Target, a putative GAF sensor protein from Trichlorobacter: MPQKENDNIAHDKLKAMMEMAALVNSSHERSVIMDHAVKSVCRLTGAEAGSLLLLDEFTGHLDFEVVTGGREELLPFFRVPKGQGIAGWVAQNDLPIIVQDVQSDERFFKFTDQELGFTTRDMIAVPLRVNGTVIGVLQAINKNSGSFNHDDLKLAMAFANQIASIINKTDKEQPHCSTSSA

Starting minibinder: MDEILKELYELGKDPDYRELALNVLFKIFIKLYDKDADEETLKAIGSLMLEIIDENFDDEFEEYARNN

A model of the two together, with the target as the first chain:
């Protein structure tokens, strides 16, 4: 019984901290939080660009939810089939990866970057998971200085997990809406 | 804020509260990013998240390395 009393004190402190965290993010729509999270991953890892793709559970394809770094034209026109490309491979295998040279990677399905003025060199790609199920893929693209490393991968994974948690919570609150707010 | 960050770090050492600590740190990071906090502040929070992750991720990495 003494451990239960200590757990209650720790629980009350945690509850207060959770309430503070909720206030910190209460003023932002989900789409803004996801956009900022992708940009934050790019800043922390030193990547030029990033993207967040979400798995369409009906079709099995990956749809672009966030795109940064001058590639925003991808959003309305492009889907990645599950298992295709580096993103599709990550979604199918549920494994994070660092690809140091995408141009020599057979998984990289070369869609022309020329129309967008963008050349992909290297990337981190990590799965978004809810309860052990992959729901999407987060990418950090083109390391500005040096090479992507395991600390970069760990940060990308942490952000992906937090994005997945936000998506899971808002989908449960508004399952019939394609967007949580309009 | 420094005291809150210390408590989050200590909480993150406990596997039962690690995800909660990371969630709170993530929310603080996003808020500070939105308020144009300086690079040093944002990197400090990222480093704190890495320290919390490393206690578990490095063990898993060592297991993969041993088996491969």
């Amino acid at each position: 019984m003494p451990q239960k009393e200590n757990d209650n004190i720790a629980h009350d402190k945690l509850k207060a901290m959770m309430e503070m965290a909720a206030l910190v993010n209460s003023s932002h729509e989900r789409s803004v939080i996801m956009d900022h999270a992708v940009k934050s991953v790019c800043r922390l890892t030193g990547a030029e660009a990033g993207s967040l793709l979400l798995l369409d559970e009906f079709t099995g394809h990956l749809d672009f939810e966030v795109v940064t770094g001058g590639r925003e034209e991808l959003l309305p026109f492009f889907r990645v089939p599950k298992g295709q490309g580096i993103a599709g491979w990550v979604a199918q295998n549920d494994l994070p990866i660092i690809v140091q040279d995408v141009q020599s990677d057979e998984r990289f399905f070369k869609f022309t970057d020329q129309e967008l003025g963008f050349t992909t060199r290297d990337m981190i790609a990590v799965p978004l998971r809810v309860n052990g199920t992959v729901i999407g893929v987060l990418q950090a693209i083109n390391k500005n200085s040096g090479s992507f490393n395991h600390d970069d991968l760990k940060l990308a994974m942490a952000f992906a997990n937090q994005i997945a948690s936000i998506i899971n919570k808002t989908d449960k609150e508004q399952p019939h809406c394609s967007t949580s707010s309009a | 804020m420094d005291e809150i960050l210390k408590e989050l770090y200590e909480l993150g050492k406990d596997p039962d509260y690690r995800e909660l600590a990371l969630n709170v740190l993530f929310k603080i990071f996003i808020k500070l990013y939105d308020k144009d906090a300086d690079e040093e502040t944002l990197k400090a929070i990222g480093s704190l998240m890495l320290e919390i992750i490393d206690e578990n991720f490095d063990d898993e990495f060592e297991e993969y390395a041993r088996n491969n």

The site is a largely helical surface of the target, mixing hydrophobic residues such as Met17, Ile33 and Phe159 with charged ones such as Arg43 and Lys154. All structures and binding outcomes here are predicted, not measured. The starting binder, our first working design, cannot be placed reliably on the target.

## Mutant 1

Binder lysine 27, in helix 2, goes to asparagine; its original contacts are unknown. For binding, the swap is predicted to be beneficial. Asn27 rests against target Ala21 and hydrogen-bonds to target Asn25, so a small neutral amide probably fits better than a long cation. This becomes the working design.

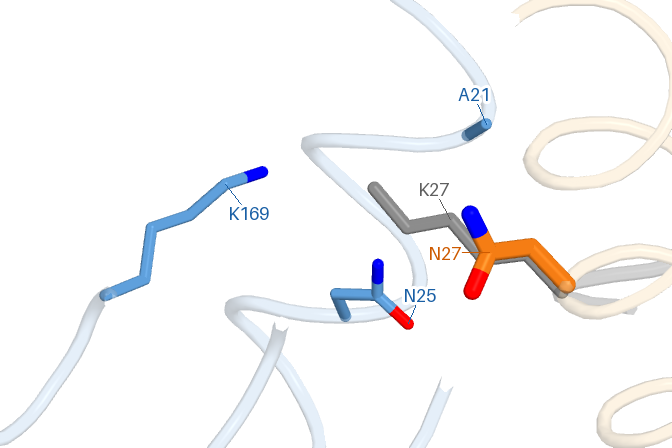
Lysine 27 to asparagine, with the old side chain gray, the new one orange, and target Ala21, Asn25 and Lys169 blue. These views use one predicted model apiece and draw its polar contacts as dashes; a bond that most other predictions lack is treated as absent in the text.

## Mutant 2

Binder aspartate 34, which touches and hydrogen-bonds to target His36, goes to lysine. This form is predicted to perform far worse than the working design. Its placement becomes uncertain, plausibly because lysine cannot accept that hydrogen bond.

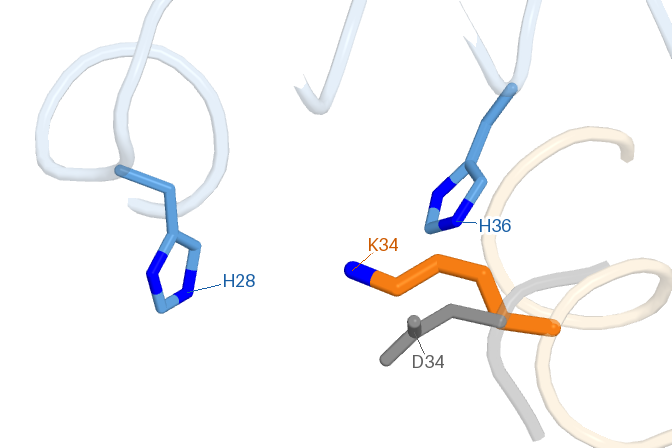
Aspartate 34 to lysine, with target His28 and His36.

## Mutant 3

Binder phenylalanine 61, a loop residue against target Pro96, Leu153 and Met157, goes to leucine. The modelled outcome is no real change in binding. Leu61 keeps only Pro96, suggesting the other contacts matter little. Phe61 stays.

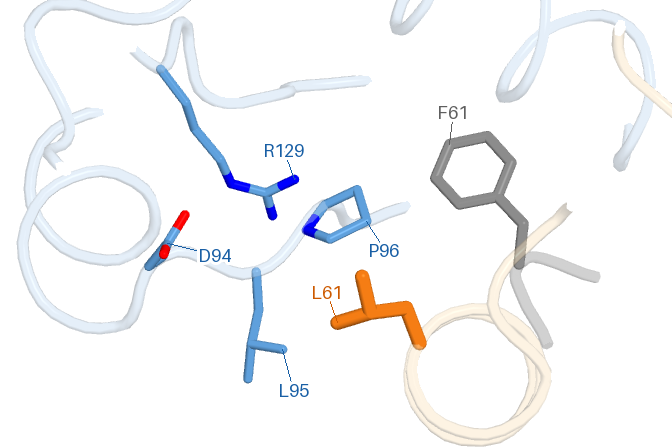
Phenylalanine 61 to leucine, old binder overlaid on the new pose, with target Leu95 and Pro96.

## Mutant 4

Binder leucine 22, which only grazes target Gln162, goes to serine. Binding is expected to fall sharply. No reliable pose remains, which so faint a contact doesn't explain; perhaps the leucine supports the binder's own fold.

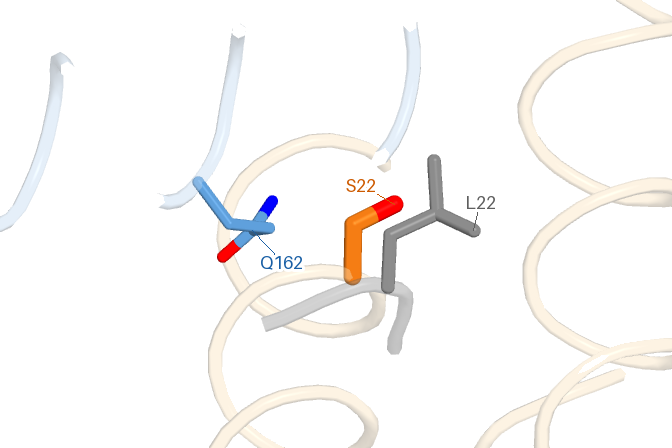
Leucine 22 to serine, with target Gln162.

## Mutant 5

Binder leucine 11, in helix 1 against target Leu14, goes to alanine. The swap is predicted to be neutral. Ala11 still reaches Leu14, while binder Glu7 and Tyr17 pick up target Met17 and Leu14 respectively, possibly compensating. Leu11 stays.

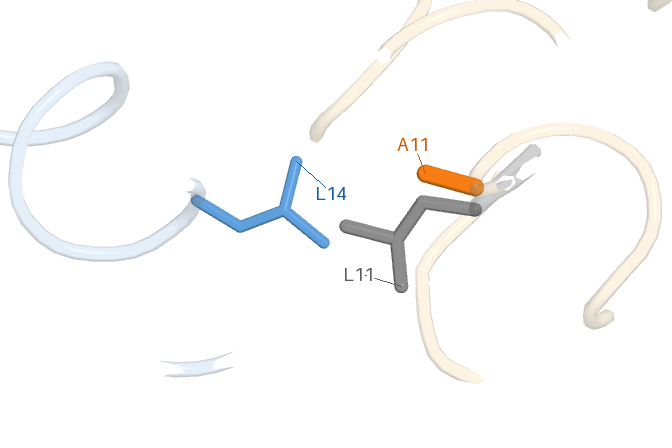
Leucine 11 to alanine, with target Leu14.

## Mutant 6

Binder alanine 21 goes to valine, and leucines 42 and 50 both go to phenylalanine. Ala21 has no steady partner, Leu42 touches target Arg43, and Leu50 meets target Asp151, Lys154 and Leu155. This form is predicted to bind worse than the working design. The pose becomes unreliable; added bulk may be responsible, but this mutant cannot say where.

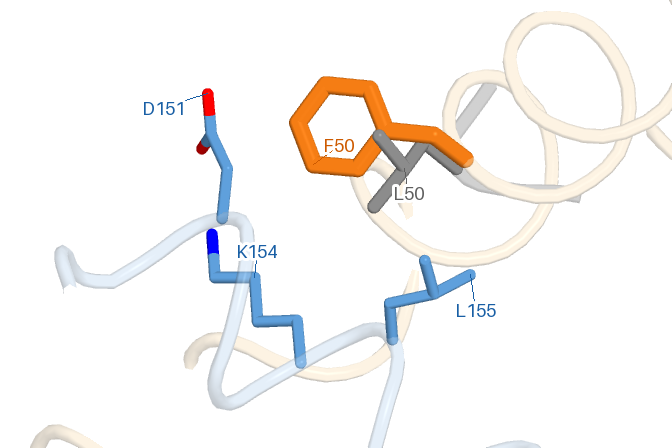
Leucine 50 to phenylalanine, with target Asp151, Lys154 and Leu155.

## Mutant 7

Binder leucine 42, in helix 3 against target Arg43, goes to phenylalanine alone. The predicted outcome is a gain in binding. Phe42 spans target Ser40, Arg43 and Leu44, probably filling space leucine leaves open. Nearby contacts rearrange, and the backbone of binder Ala37 now hydrogen-bonds to Arg43. Phe42 is carried forward.

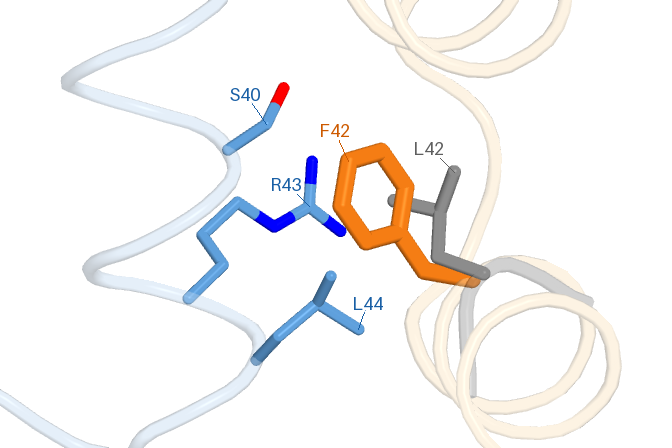
Leucine 42 to phenylalanine, with target Ser40, Arg43 and Leu44.

## Mutant 8

Binder glutamate 7, salt-bridged to target Lys13, goes to aspartate. Binding is expected to stay level. Asp7 keeps the bridge and also touches target Met17, so either acid seems adequate. Farther away, binder Asp54 replaces Asp58 as the partner of target Lys154. Glu7 stays.

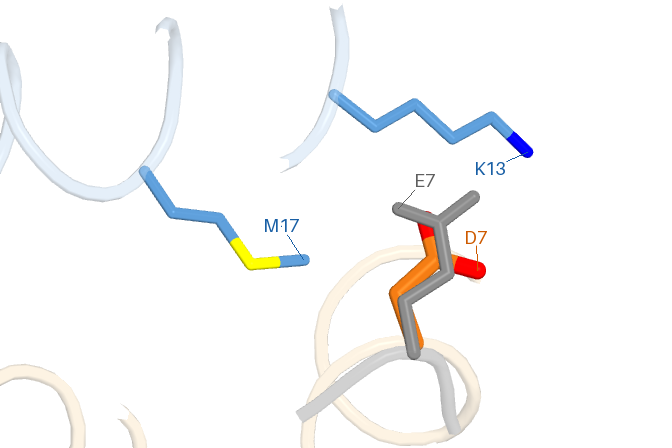
Glutamate 7 to aspartate, with target Lys13 and Met17.

## Mutant 9

Binder tyrosine 33, lying against target His36, Lys39 and Arg43, goes to glutamate. The models rate this swap as beneficial. Glu33 retains His36 and Lys39 and forms a salt bridge with Arg43, so an acid apparently suits this basic patch. It joins the working design.

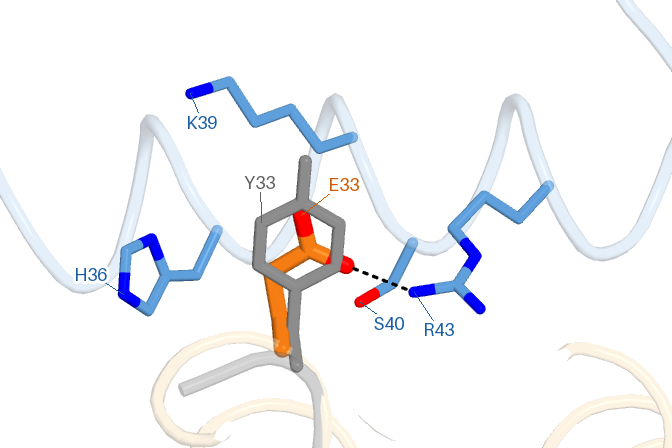
Tyrosine 33 to glutamate, with target His36, Lys39 and Arg43.

## Mutant 10

Binder glutamate 33, with those same contacts, goes to aspartate. This form is predicted to perform far worse than the working design. The salt bridge survives, but contact with target His36 and Lys39 goes. Binder Phe26 also loses target Ile163, and binder Ile30 loses target Ile33. Reach evidently matters alongside charge.

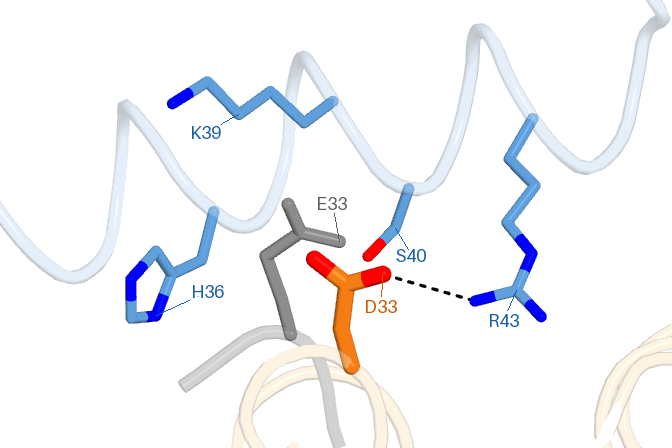
Glutamate 33 to aspartate, with target His36, Lys39 and Arg43.

## Mutant 11

Binder asparagine 23, hydrogen-bonded to target Gln162, goes to serine. The computed outcome is essentially unchanged binding. Serine makes a hydrogen bond to the same partner, which probably explains the tolerance. Asn23 stays.

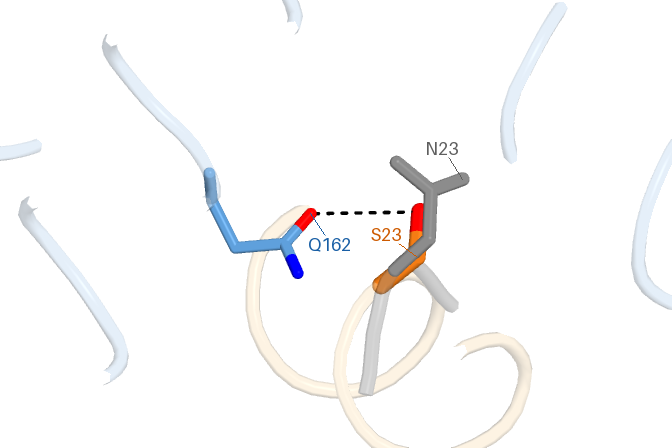
Asparagine 23 to serine, with target Gln162.

## Mutant 12

Binder asparagine 27 goes to phenylalanine, tyrosine 64 to glutamate, and asparagine 68 to glutamine. Asn27 now touches only target Ala21, Tyr64 brushes target Pro96, and Asn68 has no lasting contact. Binding is expected to increase.

Phe27 nestles among target Ala21, Val24, Asn25, Ile33 and Ile166, Glu64 salt-bridges to target Arg107, and Gln68 remains unengaged. Binder Glu62 also gains target Leu95. Hydrophobic burial and charge pairing could both help, but their shares cannot be separated. All three swaps are kept.

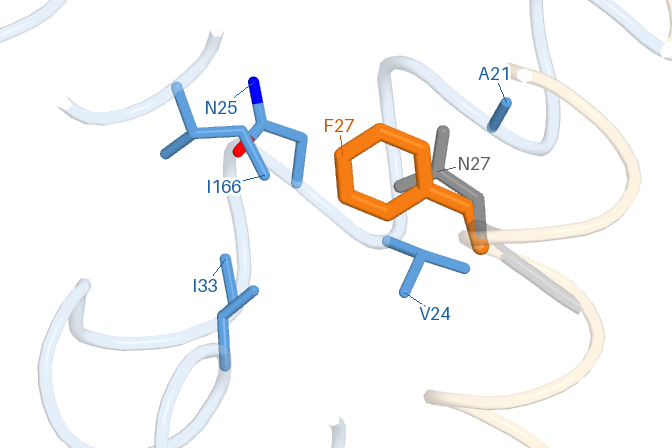
Asparagine 27 to phenylalanine, with target Ala21, Val24, Asn25, Ile33 and Ile166.

## Mutant 13

Binder glutamate 33 goes to arginine, aspartate 54 to glycine, and phenylalanine 57 to leucine. Glu33 bridges to target Arg43, Asp54 has no steady partner, and Phe57 covers target Lys154 and Met157. Together the swaps are predicted to be strongly detrimental.

Arg33 puts positive charge beside target Lys39 and Arg43, Gly54 just skims Lys154, and Leu57 loses its partners. Repulsion, a glycine-loosened helix and lost packing could each contribute.

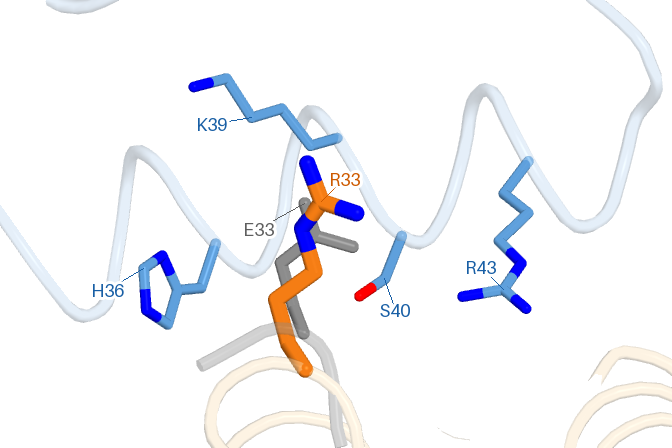
Glutamate 33 to arginine, with target His36, Lys39 and Arg43.

## Mutant 14

Binder phenylalanine 42 goes to methionine, leucine 50 to alanine, and glutamate 62 to lysine. Phe42 covers target Ser40, Arg43 and Leu44; Leu50 meets target Asp151, Lys154 and Leu155; Glu62 touches target Leu95. This form is predicted to fall far below the working design. It has no dependable placement. Weakening two hydrophobic anchors is a plausible cause, though no swap is isolated.

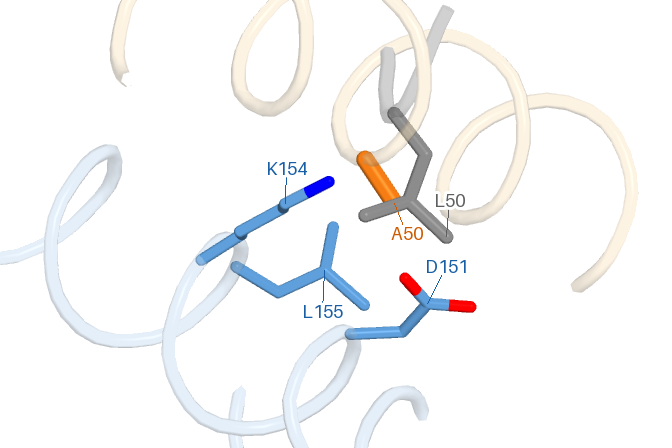
Leucine 50 to alanine, overlaid on the earlier design's pose, with target Asp151, Lys154 and Leu155.

## Mutant 15

Binder leucine 50, against target Asp151, Lys154 and Leu155, goes to phenylalanine alone. The predicted outcome is a large loss of binding. Phe50 keeps only Asp151, and the binder's tail loses target Leu95, Arg107 and Leu153. The ring is probably too bulky, which may also have hurt mutant 6.

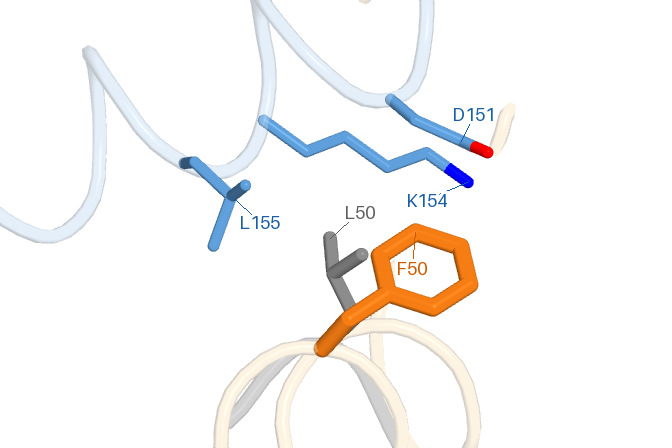
Leucine 50 to phenylalanine, with target Asp151, Lys154 and Leu155.

## Mutant 16

Binder leucine 11, against target Leu14, goes to isoleucine. Binding is expected to hold steady. Ile11 keeps that contact, as alanine did, so this spot seems undemanding about size and shape. Leu11 stays.

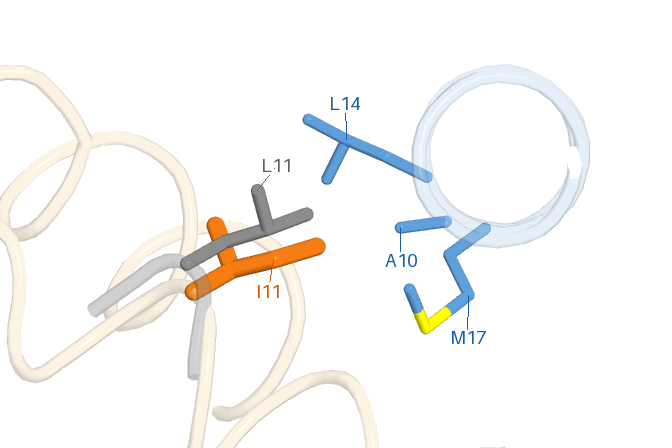
Leucine 11 to isoleucine, with target Ala10, Leu14 and Met17.

## Mutant 17

Binder phenylalanine 27, among target Ala21, Val24, Asn25, Ile33 and Ile166, goes to glutamate. The swap is predicted to be detrimental. Glu27 touches only Ala21 and Asn25. Given the earlier result with lysine, this mostly hydrophobic patch seems to disfavor either charge.

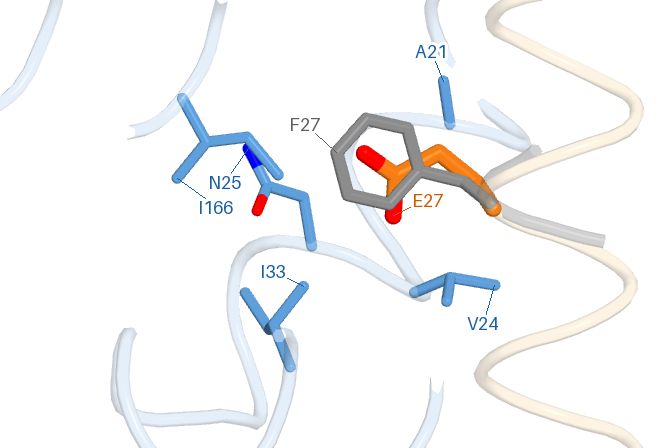
Phenylalanine 27 to glutamate, with target Ala21, Val24, Asn25, Ile33 and Ile166.

## Mutant 18

Binder phenylalanine 61, now against target His150 and Leu153, goes to leucine. This form is predicted to perform on a par with the working design. Leu61 makes no lasting contact, and the tail releases target Leu95 and Arg107, suggesting that these peripheral contacts add little. Phe61 stays.

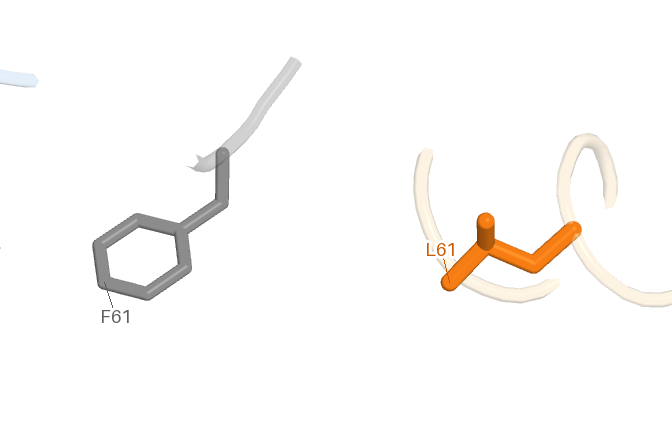
Phenylalanine 61 to leucine, with the old binder overlaid on the new pose.

## What this target wants

The best design is mutant 12, which differs from the start by Phe27, Glu33, Phe42, Glu64 and Gln68. It has a confidently modelled interface and is predicted to bind far better than the starting binder.

Final sequence: MDEILKELYELGKDPDYRELALNVLFFIFIKLEDKDADEETFKAIGSLMLEIIDENFDDEFEEEARNQ

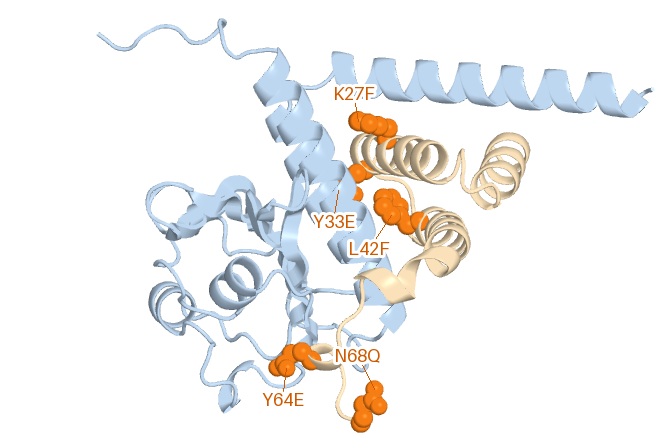
The final complex, with the target pale blue, the binder pale orange, and side chains changed from the start as orange spheres.

The predictions favor hydrophobic anchors sized to their sites: an aromatic ring at binder 27 by target Val24, Ile33 and Ile166, another at binder 42 by target Arg43 and Leu44, and leucine at binder 50 by target Leu155. Binder Phe26, never swapped, also sits centrally against target Phe159 and Ile163.

On the polar side, they favor glutamate at binder 33, long enough to lie along target His36 and Lys39 while pairing with Arg43, and aspartate at binder 34 for target His36. Binder positions 7, 11, 23 and 61 tolerate the swaps tried.

In the binder, the predictions argue against charge at 27, a shorter acid at 33, lysine at 34, a ring at 50 and serine in place of Leu22. Arginine at 33 also looks unfavorable, though it was only tried alongside other swaps.